# Side-chain changes in a minibinder designed against a PIG-L family deacetylase

The target was a PIG-L family deacetylase from Vibrionaceae. The site addressed by the 64-residue minibinder was mostly helical, with additional strand and loop residues.

Target sequence: MLFKFILPIMLSLGAQNATADIYNLEGKENLIIISPHQDDALLTFGGYLQFLKNAGKLDSVRTEINVMIGLSNYSTNWHNVISEHRIMHIAQNRYSEDLTGLSELLGGWDKFRYKIQGLWDAPLRGYEGGVTAGGGSSGTFKDFRLEEIAEFNHAVEIIKPMLINDKSFVLVPIANGNHIDHFIMKEAVIKAAYALGDKAQATIIFGQDQPYTGANPSDENNEINALIKRLPPNSITKNYVSLAKDSNGETSKLRIYKKDYFTQYDEGYLTPLENNIEEILYIWKPETYKFVQSHADCRDDQIFCQLAQ

Starting binder: RFKLLDVTVYVYKEGDNSYIIFLTKFKDKNGETHYYLGVFLIDDDGRLRPVDPSDVDIDIDDLR

This is the structural model for those sequences.
């Protein structure tokens, strides 16, 4: 027998790539967060980021926030003006709030990179009710505009380079709460991973969108269960991060949201965020990216849910 | 519709004041490139407050 040591190595290598260590960041050099809007890195992953900071783990990685929706006219108190000047003004105010909040969360301006991509917020793409993505779950694209196809494809191309490096974690919200922008980003990640196949070597991690998950706890598993049905058994592992409250009874996520996110302040967010004392992280095993299937309910005219060209 | 090309962020100090500056580069519907400058004072509470760009000594050409 040539190499007794070869047989154990072959079996071990296959198994050992199946579970990433998100608590220690072992073997990782990059932590990349895909933030649909200029608040979603805090709202979805703020507890996990605070955990890593307090554990002293962030010094070993490059933390990068990718804000995909770089252009918005939305403010909670003011959102009925559509002009180039107003869009640039609102977007820059949202950048300033997010930079301030993330700097406080992570312990300084030098603790992360902040990248702004050129996608448009849902209200600028013709969705009714400002930030409202429209009705129902993942099937709400029935009246989408032709530009949605172009926006989705653009998101896919921005995401692909993030998925190449096996020393990267890539974090994205799972799209709980039916926000069209969150759904587009989540599906763009899935499409990019499928299209890259064996070249997609980064570990993809899904988080639960806030405040939407906290506002609708009975729906918290809808999007992740839909994804699990598209994958081989044991493709996804579920992990938890507990969020400590301070002496005022607030998580860092809630406190920073209230303090720094002025244009996005909504009293309706407070109770869901107060109750958000645990974050759930779903690790998608890279060896199963190429096996993901299209949505079971995908119609021929809904290219977002179709993986094959 | 117009296209976002780039957003550059600067930290700028003038006297006792510190500022965050955004330089947004975009292409309009006609394909012409424009810049939009945003200046934010970092106040004593650590909040960012927008200020008029003319109130600081900034030249867009010095930023890029």
């Amino acid at each position: 027998m040539l190499f007794k040591f070869i047989l154990p190595i072959m079996l071990s290598l296959g198994a050992q790539n199946a579970t990433a260590d998100i608590y220690n960041l072992e073997g990782k050099e990059n932590l990349i967060i895909i933030s649909p809007h200029q608040d979603d890195a805090l709202l979805t992953f703020g507890g996990y980021l605070q955990f890593l900071k307090n554990a002293g783990k962030l010094d070993s990685v490059r933390t990068e926030i990718n804000v995909m929706i770089g252009l918005s006219n939305y403010s909670t108190n003011w959102h009925n003006v559509i002009s180039e000047h107003r869009i640039m003004h609102i977007a820059q105010n949202r950048y300033s709030e997010d930079l301030t909040g993330l700097s406080e969360l992570l312990g300084g301006w030098d603790k992360f990179r902040y990248k702004i991509q050129g996608l448009w917020d849902a209200p600028l793409r013709g969705y009714e009710g400002g930030v409202t993505a429209g009705g129902g779950s993942s099937g709400t694209f029935k009246d989408f505009r032709l530009e949605e196809i172009a926006e989705f494809n653009h998101a896919v191309e921005i995401i692909k380079p993030m998925l190449i490096n096996d020393k990267s974690f890539v974090l994205v919200p799972i799209a709980n709460g039916n926000h069209i922008d969150h759904f587009i980003m989540k599906e763009a990640v899935i499409k990019a991973a499928y299209a890259l196949g064996d070249k997609a070597q980064a570990t993809i991690i899904f988080g639960q969108d806030q405040p939407y998950t906290g506002a609708n706890p009975s729906d918290e598993n809808n999007e992740i269960n839909a994804l699990i049905k598209r994958l081989p058994p044991n493709s996804i592992t579920k992990n938890y991060v507990s969020l400590a409250k301070d002496s005022n009874g607030e998580t860092s996520k809630l406190r920073i949201y209230k303090k720094d996110y002025f244009t996005q302040y909504d009293e309706g967010y407070l109770t869901p965020l107060e109750n958000n004392i645990e974050e759930i992280l779903y690790i998608w095993k890279p060896e199963t990216y190429k096996f993901v299937q299209s949505h079971a309910d995908c119609r021929d005219d809904q290219i977002f849910c179709q993986l094959a060209q | 519709r117009f296209k976002l090309l780039d957003v550059t962020v600067y930290v700028y100090k003038e006297g006792d004041n510190s500022y965050i500056i955004f330089l947004t580069k975009f292409k309009d519907k006609n394909g012409e490139t424009h810049y939009y400058l945003g200046v934010f004072l970092i106040d004593d509470d650590g909040r960012l407050r927008p200020v008029d760009p003319s109130d600081v000594d900034i030249d867009i050409d010095d930023l890029r």

All structures and outcomes below were computed, and none was confirmed by experiment. Each trial was made on, and compared with, the best binder so far, called the working design.

## Trial 1: F2I and F40Y

Binder loop residue Phe2 packed against target Leu71, Glu84, Ile87, Met88 and Trp120, and Phe40, in binder strand 3, against target Gln92, Asn93 and Ser96. Adding F2I and F40Y was predicted to make binding much tighter, and both were carried forward.

Ile2 packed only against target Glu84 but formed a backbone hydrogen bond with Trp120. Tyr40 preserved the ring's packing and hydrogen-bonded to the side chain and backbone of target Asn93. These bonds may explain the gain, though neither change was tested alone.

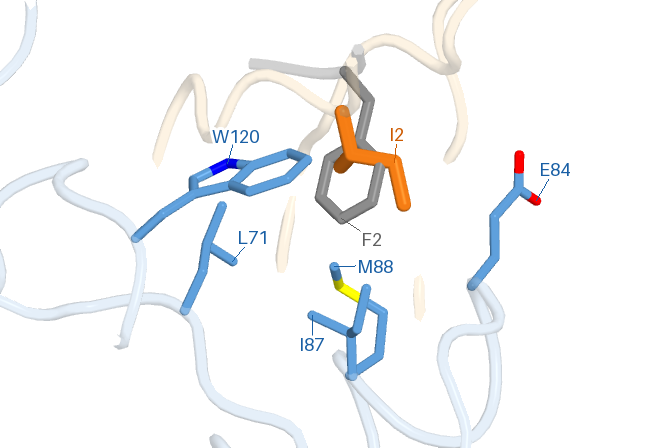
F2I with target Leu71, Glu84, Ile87, Met88 and Trp120, showing the old side chain in gray, the new in orange and target residues in blue. The close-ups each come from a single predicted structure, whose polar contacts are dashed; some don't hold up in repeat predictions, and the text doesn't count them.

## Trial 2: R1H and Y36S

Binder loop residue Arg1 lay against target Trp120 and formed a salt bridge with Glu151. Tyr36, in binder strand 3, contacted target His85, Met88, His89 and Gln92. The R1H/Y36S variant lost much of its predicted affinity and was discarded.

It could not be placed reliably on the target. Histidine is mostly uncharged and serine is small, so both the salt bridge and the aromatic packing may have suffered.

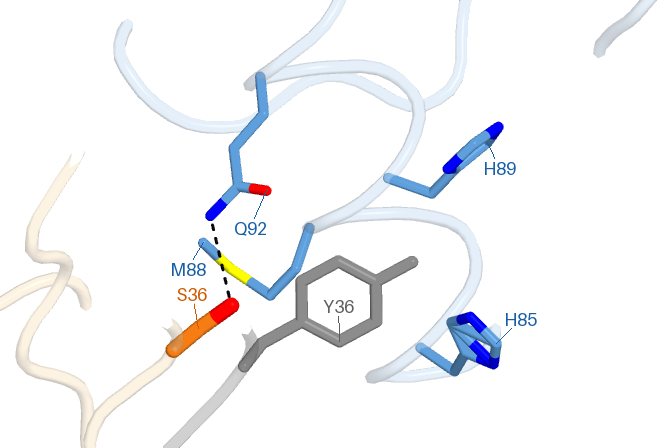
Y36S with target His85, Met88, His89 and Gln92.

## Trial 3: P50D

Pro50, in binder strand 4, only grazed target Asn93. Variant P50D was modelled as roughly equivalent to the working design and was not retained.

Asp50 hydrogen-bonded to target His89, and binder Ile20 gained contact with target Trp109. The cost of stripping water from the carboxylate may have offset these additions.

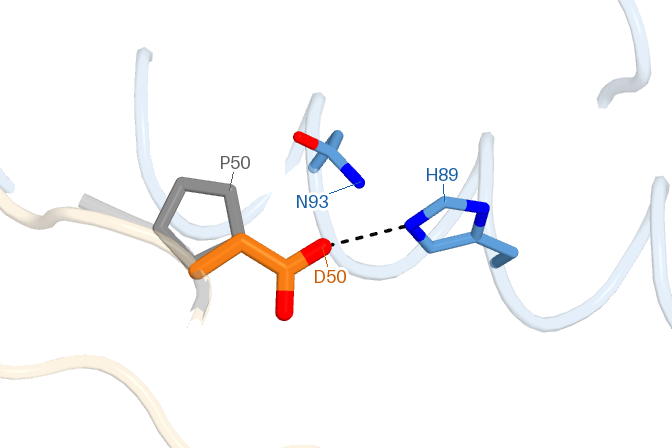
P50D with target His89 and Asn93.

## Trial 4: F22K and L37A

Phe22, in binder strand 2, rested on target Gln92, Tyr95, Ser96 and Leu99, while Leu37, in strand 3, brushed target Gln92. Adding F22K and L37A was expected to weaken binding greatly, and both were dropped.

No dependable complex emerged. A charged lysine probably suited this partly hydrophobic surface poorly, although L37A may also have contributed.

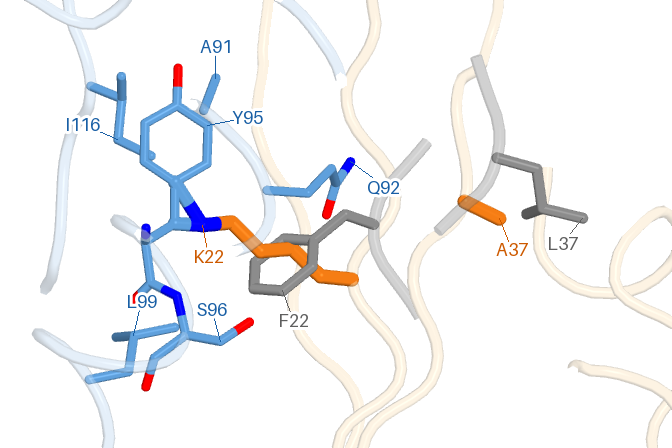
F22K and L37A with target Gln92, Tyr95, Ser96 and Leu99.

## Trial 5: R1T and G46L

Binder Arg1 engaged target Trp120 and Glu151, whereas Gly46, in strand 4, scarcely reached target Thr100 and Trp109. The R1T/G46L variant lost predicted affinity and was set aside.

Thr1 still met target Trp120 but lacked the salt bridge, and Leu46 remained peripheral. Binder Ile42 and Arg47 gained packing against target Trp109 and Phe262, respectively. The missing charge pair was a plausible cause, but was not isolated.

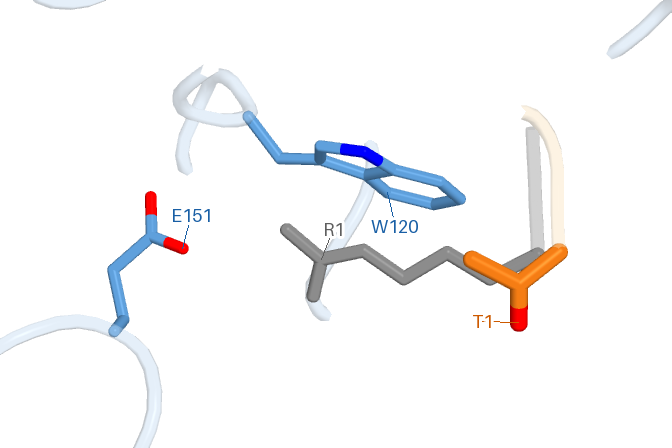
R1T with target Trp120 and Glu151.

## Trial 6: P53F

Pro53 sat in a binder loop without persistent target contact. Variant P53F behaved as a weaker binder in the prediction, so proline stayed.

Phe53 made no lasting contact either, leaving the loss unexplained by the interface.

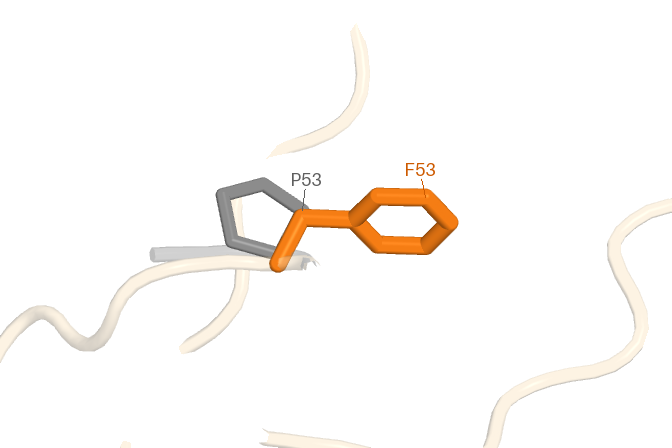
P53F, with no target residue near enough to draw.

## Trial 7: Y40M and P50F

Binder Tyr40 contacted target Gln92, Asn93 and Ser96, and binder Pro50 lightly touched Asn93. Adding Y40M and P50F made computed binding far weaker, and neither was kept.

The binder's position became uncertain. Methionine lacks tyrosine's ring and hydrogen-bonding hydroxyl, but the added bulk of Phe50 could also have been responsible.

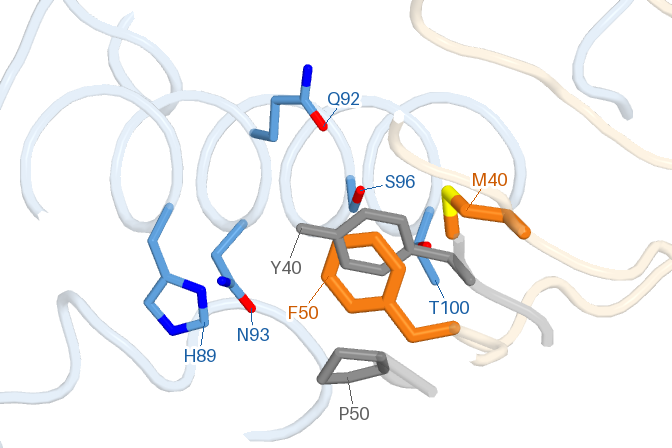
Y40M and P50F with target His89, Gln92, Asn93, Ser96 and Thr100.

## Trial 8: L4Y

Leu4, in binder strand 1, nestled against target loop residues Gly70, Leu71 and Gly118. The L4Y variant suffered a large loss of predicted affinity and was rejected.

No reliable binding arrangement was found. Glycines let a side chain approach the backbone closely, and tyrosine may have been too large or polar for that fit.

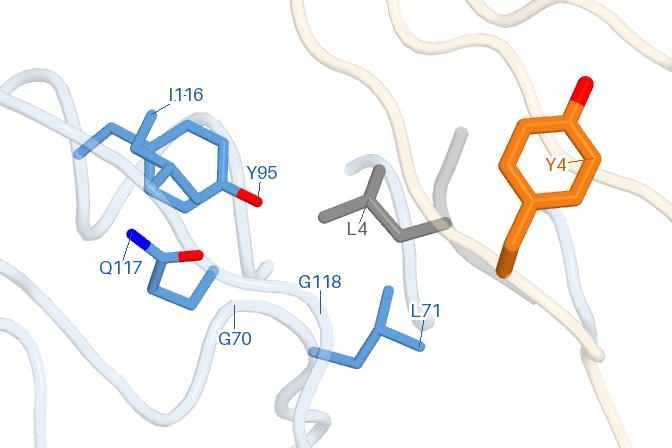
L4Y with target Gly70, Leu71, Gly118 and neighbouring residues.

## Trial 9: F26M and L48F

Phe26, in binder strand 2, lay against target Glu84 and Met88. Leu48, in strand 4, contacted target Ser96 and Trp109 and made a backbone hydrogen bond with Thr100. Variant F26M/L48F was modelled as a severely compromised binder and was not adopted.

Met26 retained only target Met88, while Phe48 packed against target Ser96, Thr100 and Trp109. Binder Ile20 also reached Trp109, but binder Tyr36 lost its packing against target His85, His89 and Gln92, which probably outweighed the gains.

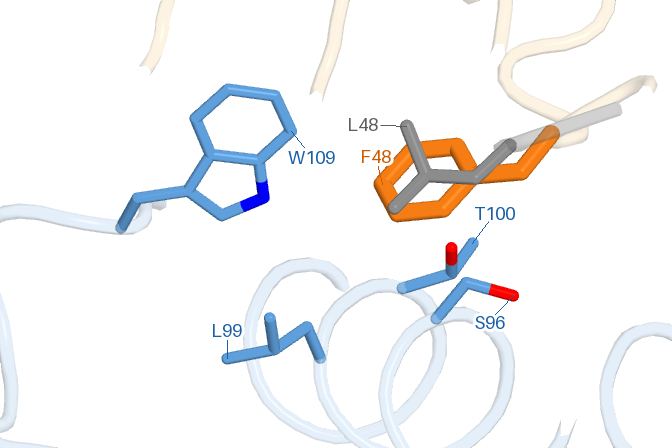
L48F with target Ser96, Leu99, Thr100 and Trp109.

## Trial 10: G15D

Binder loop residue Gly15 had no consistent contact with the target. Adding G15D left predicted binding about the same, and glycine remained.

Asp15 likewise found no stable partner, consistent with a position outside the interface.

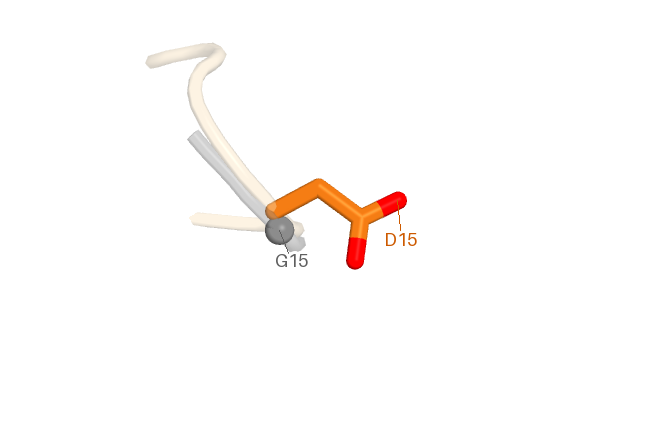
G15D, with no target residue within drawing range.

## Trial 11: Y36P and R47K

Binder Tyr36 supplemented its packing with a backbone hydrogen bond to target Gln92, and Arg47, in strand 4, touched target Thr100 and Lys259. The Y36P/R47K variant lost much of its computed affinity and was discarded.

The complex could not be modelled with confidence. Proline lacks both an aromatic ring and a backbone NH and may have distorted the strand, although an effect of R47K could not be excluded.

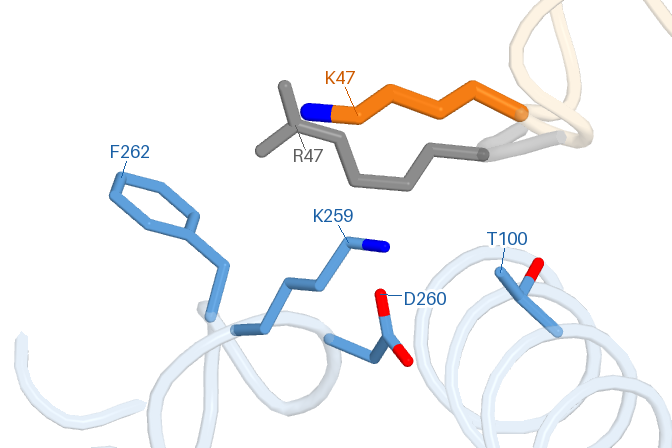
R47K with target Thr100, Lys259, Asp260 and Phe262.

## Trial 12: F26M

Binder Phe26, which contacted target Glu84 and Met88, was now changed alone. Variant F26M was predicted to be a much poorer binder, so phenylalanine stayed.

Met26 kept both partners, but binder Tyr36 again lost packing against target His89 and Gln92, engaging Glu84 instead. Binder Arg47 gained a hydrogen bond to the backbone of target Lys259. The rigid Phe26 ring may therefore have held Tyr36 in place, and its removal could have sufficed for the loss in trial 9.

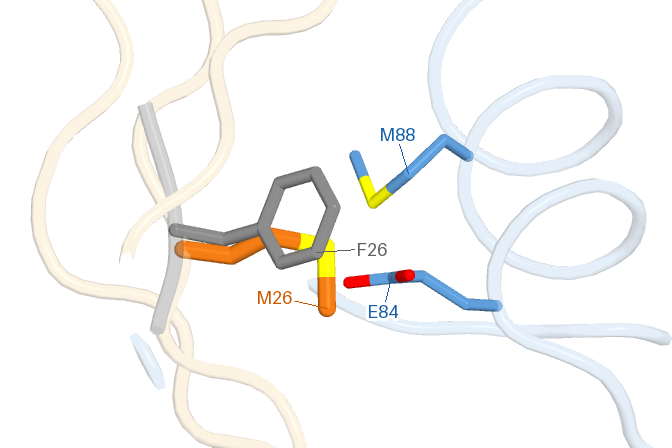
F26M with target Glu84 and Met88.

## Trial 13: L4A

Binder Leu4, beside target Gly70, Leu71 and Gly118, was shortened to alanine. Adding L4A was expected to make binding much weaker, and the change was dropped.

The prediction gave no trustworthy placement. Together with L4Y, this suggested a niche matched to leucine's size and shape.

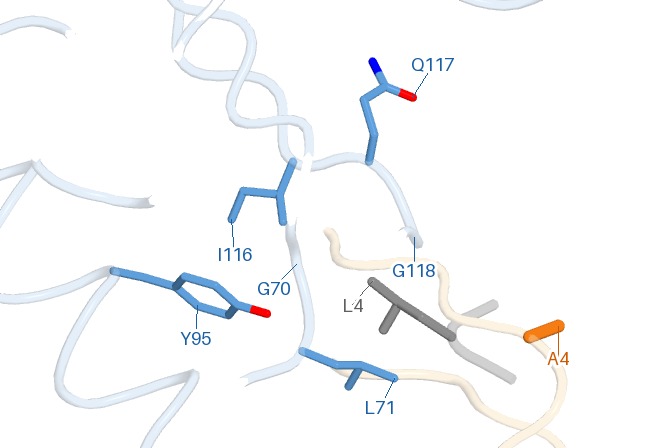
L4A with target Gly70, Leu71, Gly118 and neighbouring residues.

## Trial 14: I2L and Y36K

Binder Ile2 contacted target Glu84 and Trp120, and binder Tyr36 spanned target His85, Met88, His89 and Gln92. The I2L/Y36K variant fell sharply in predicted affinity and was rejected.

Its binding geometry was unresolved. Loss of the ring was a likely cause, since every Tyr36 replacement fared badly, though each came with another change.

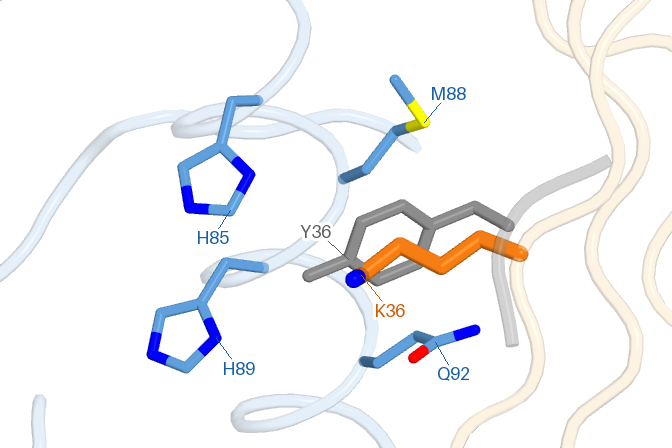
Y36K with target His85, Met88, His89 and Gln92.

## Trial 15: V9I

Val9, in binder strand 1, made no sustained target contact. Variant V9I behaved as an improved binder in the prediction and became the working design.

Ile9 packed against target Leu99. Its extra carbon probably bridged a small hydrophobic gap while preserving the β-branching that suits strands.

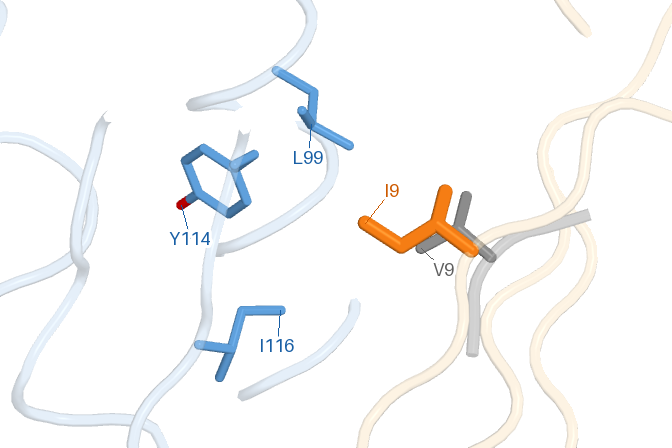
V9I with target Leu99, Tyr114 and Ile116.

## Final design and target preferences

The best design combined F2I, V9I and F40Y. Its interface was modelled confidently, and its predicted binding far exceeded that of the starting binder.

Final binder: RIKLLDVTIYVYKEGDNSYIIFLTKFKDKNGETHYYLGVYLIDDDGRLRPVDPSDVDIDIDDLR

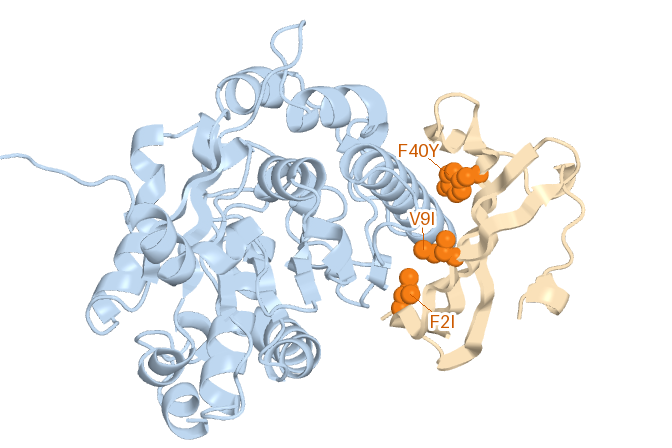
The final complex, with the target in pale blue, the binder in pale orange and the changed side chains as orange spheres.

The predictions favored aromatic binder residues along the target helix from Glu84 to Leu99: Phe22, Phe26, Tyr36 and a hydrogen-bonding Tyr40, the last introduced together with Ile2. Of these, only Phe26 was tested alone. They also favored closely fitted aliphatic side chains, with Leu4 against the target loops and Ile9 against target Leu99, and probably a positive charge at position 1 opposite target Glu151.

They disfavored resizing binder Leu4, placing phenylalanine at position 53, and variants that exchanged those four rings for small, flexible or charged residues. New contacts did not reliably help, particularly when existing packing was lost.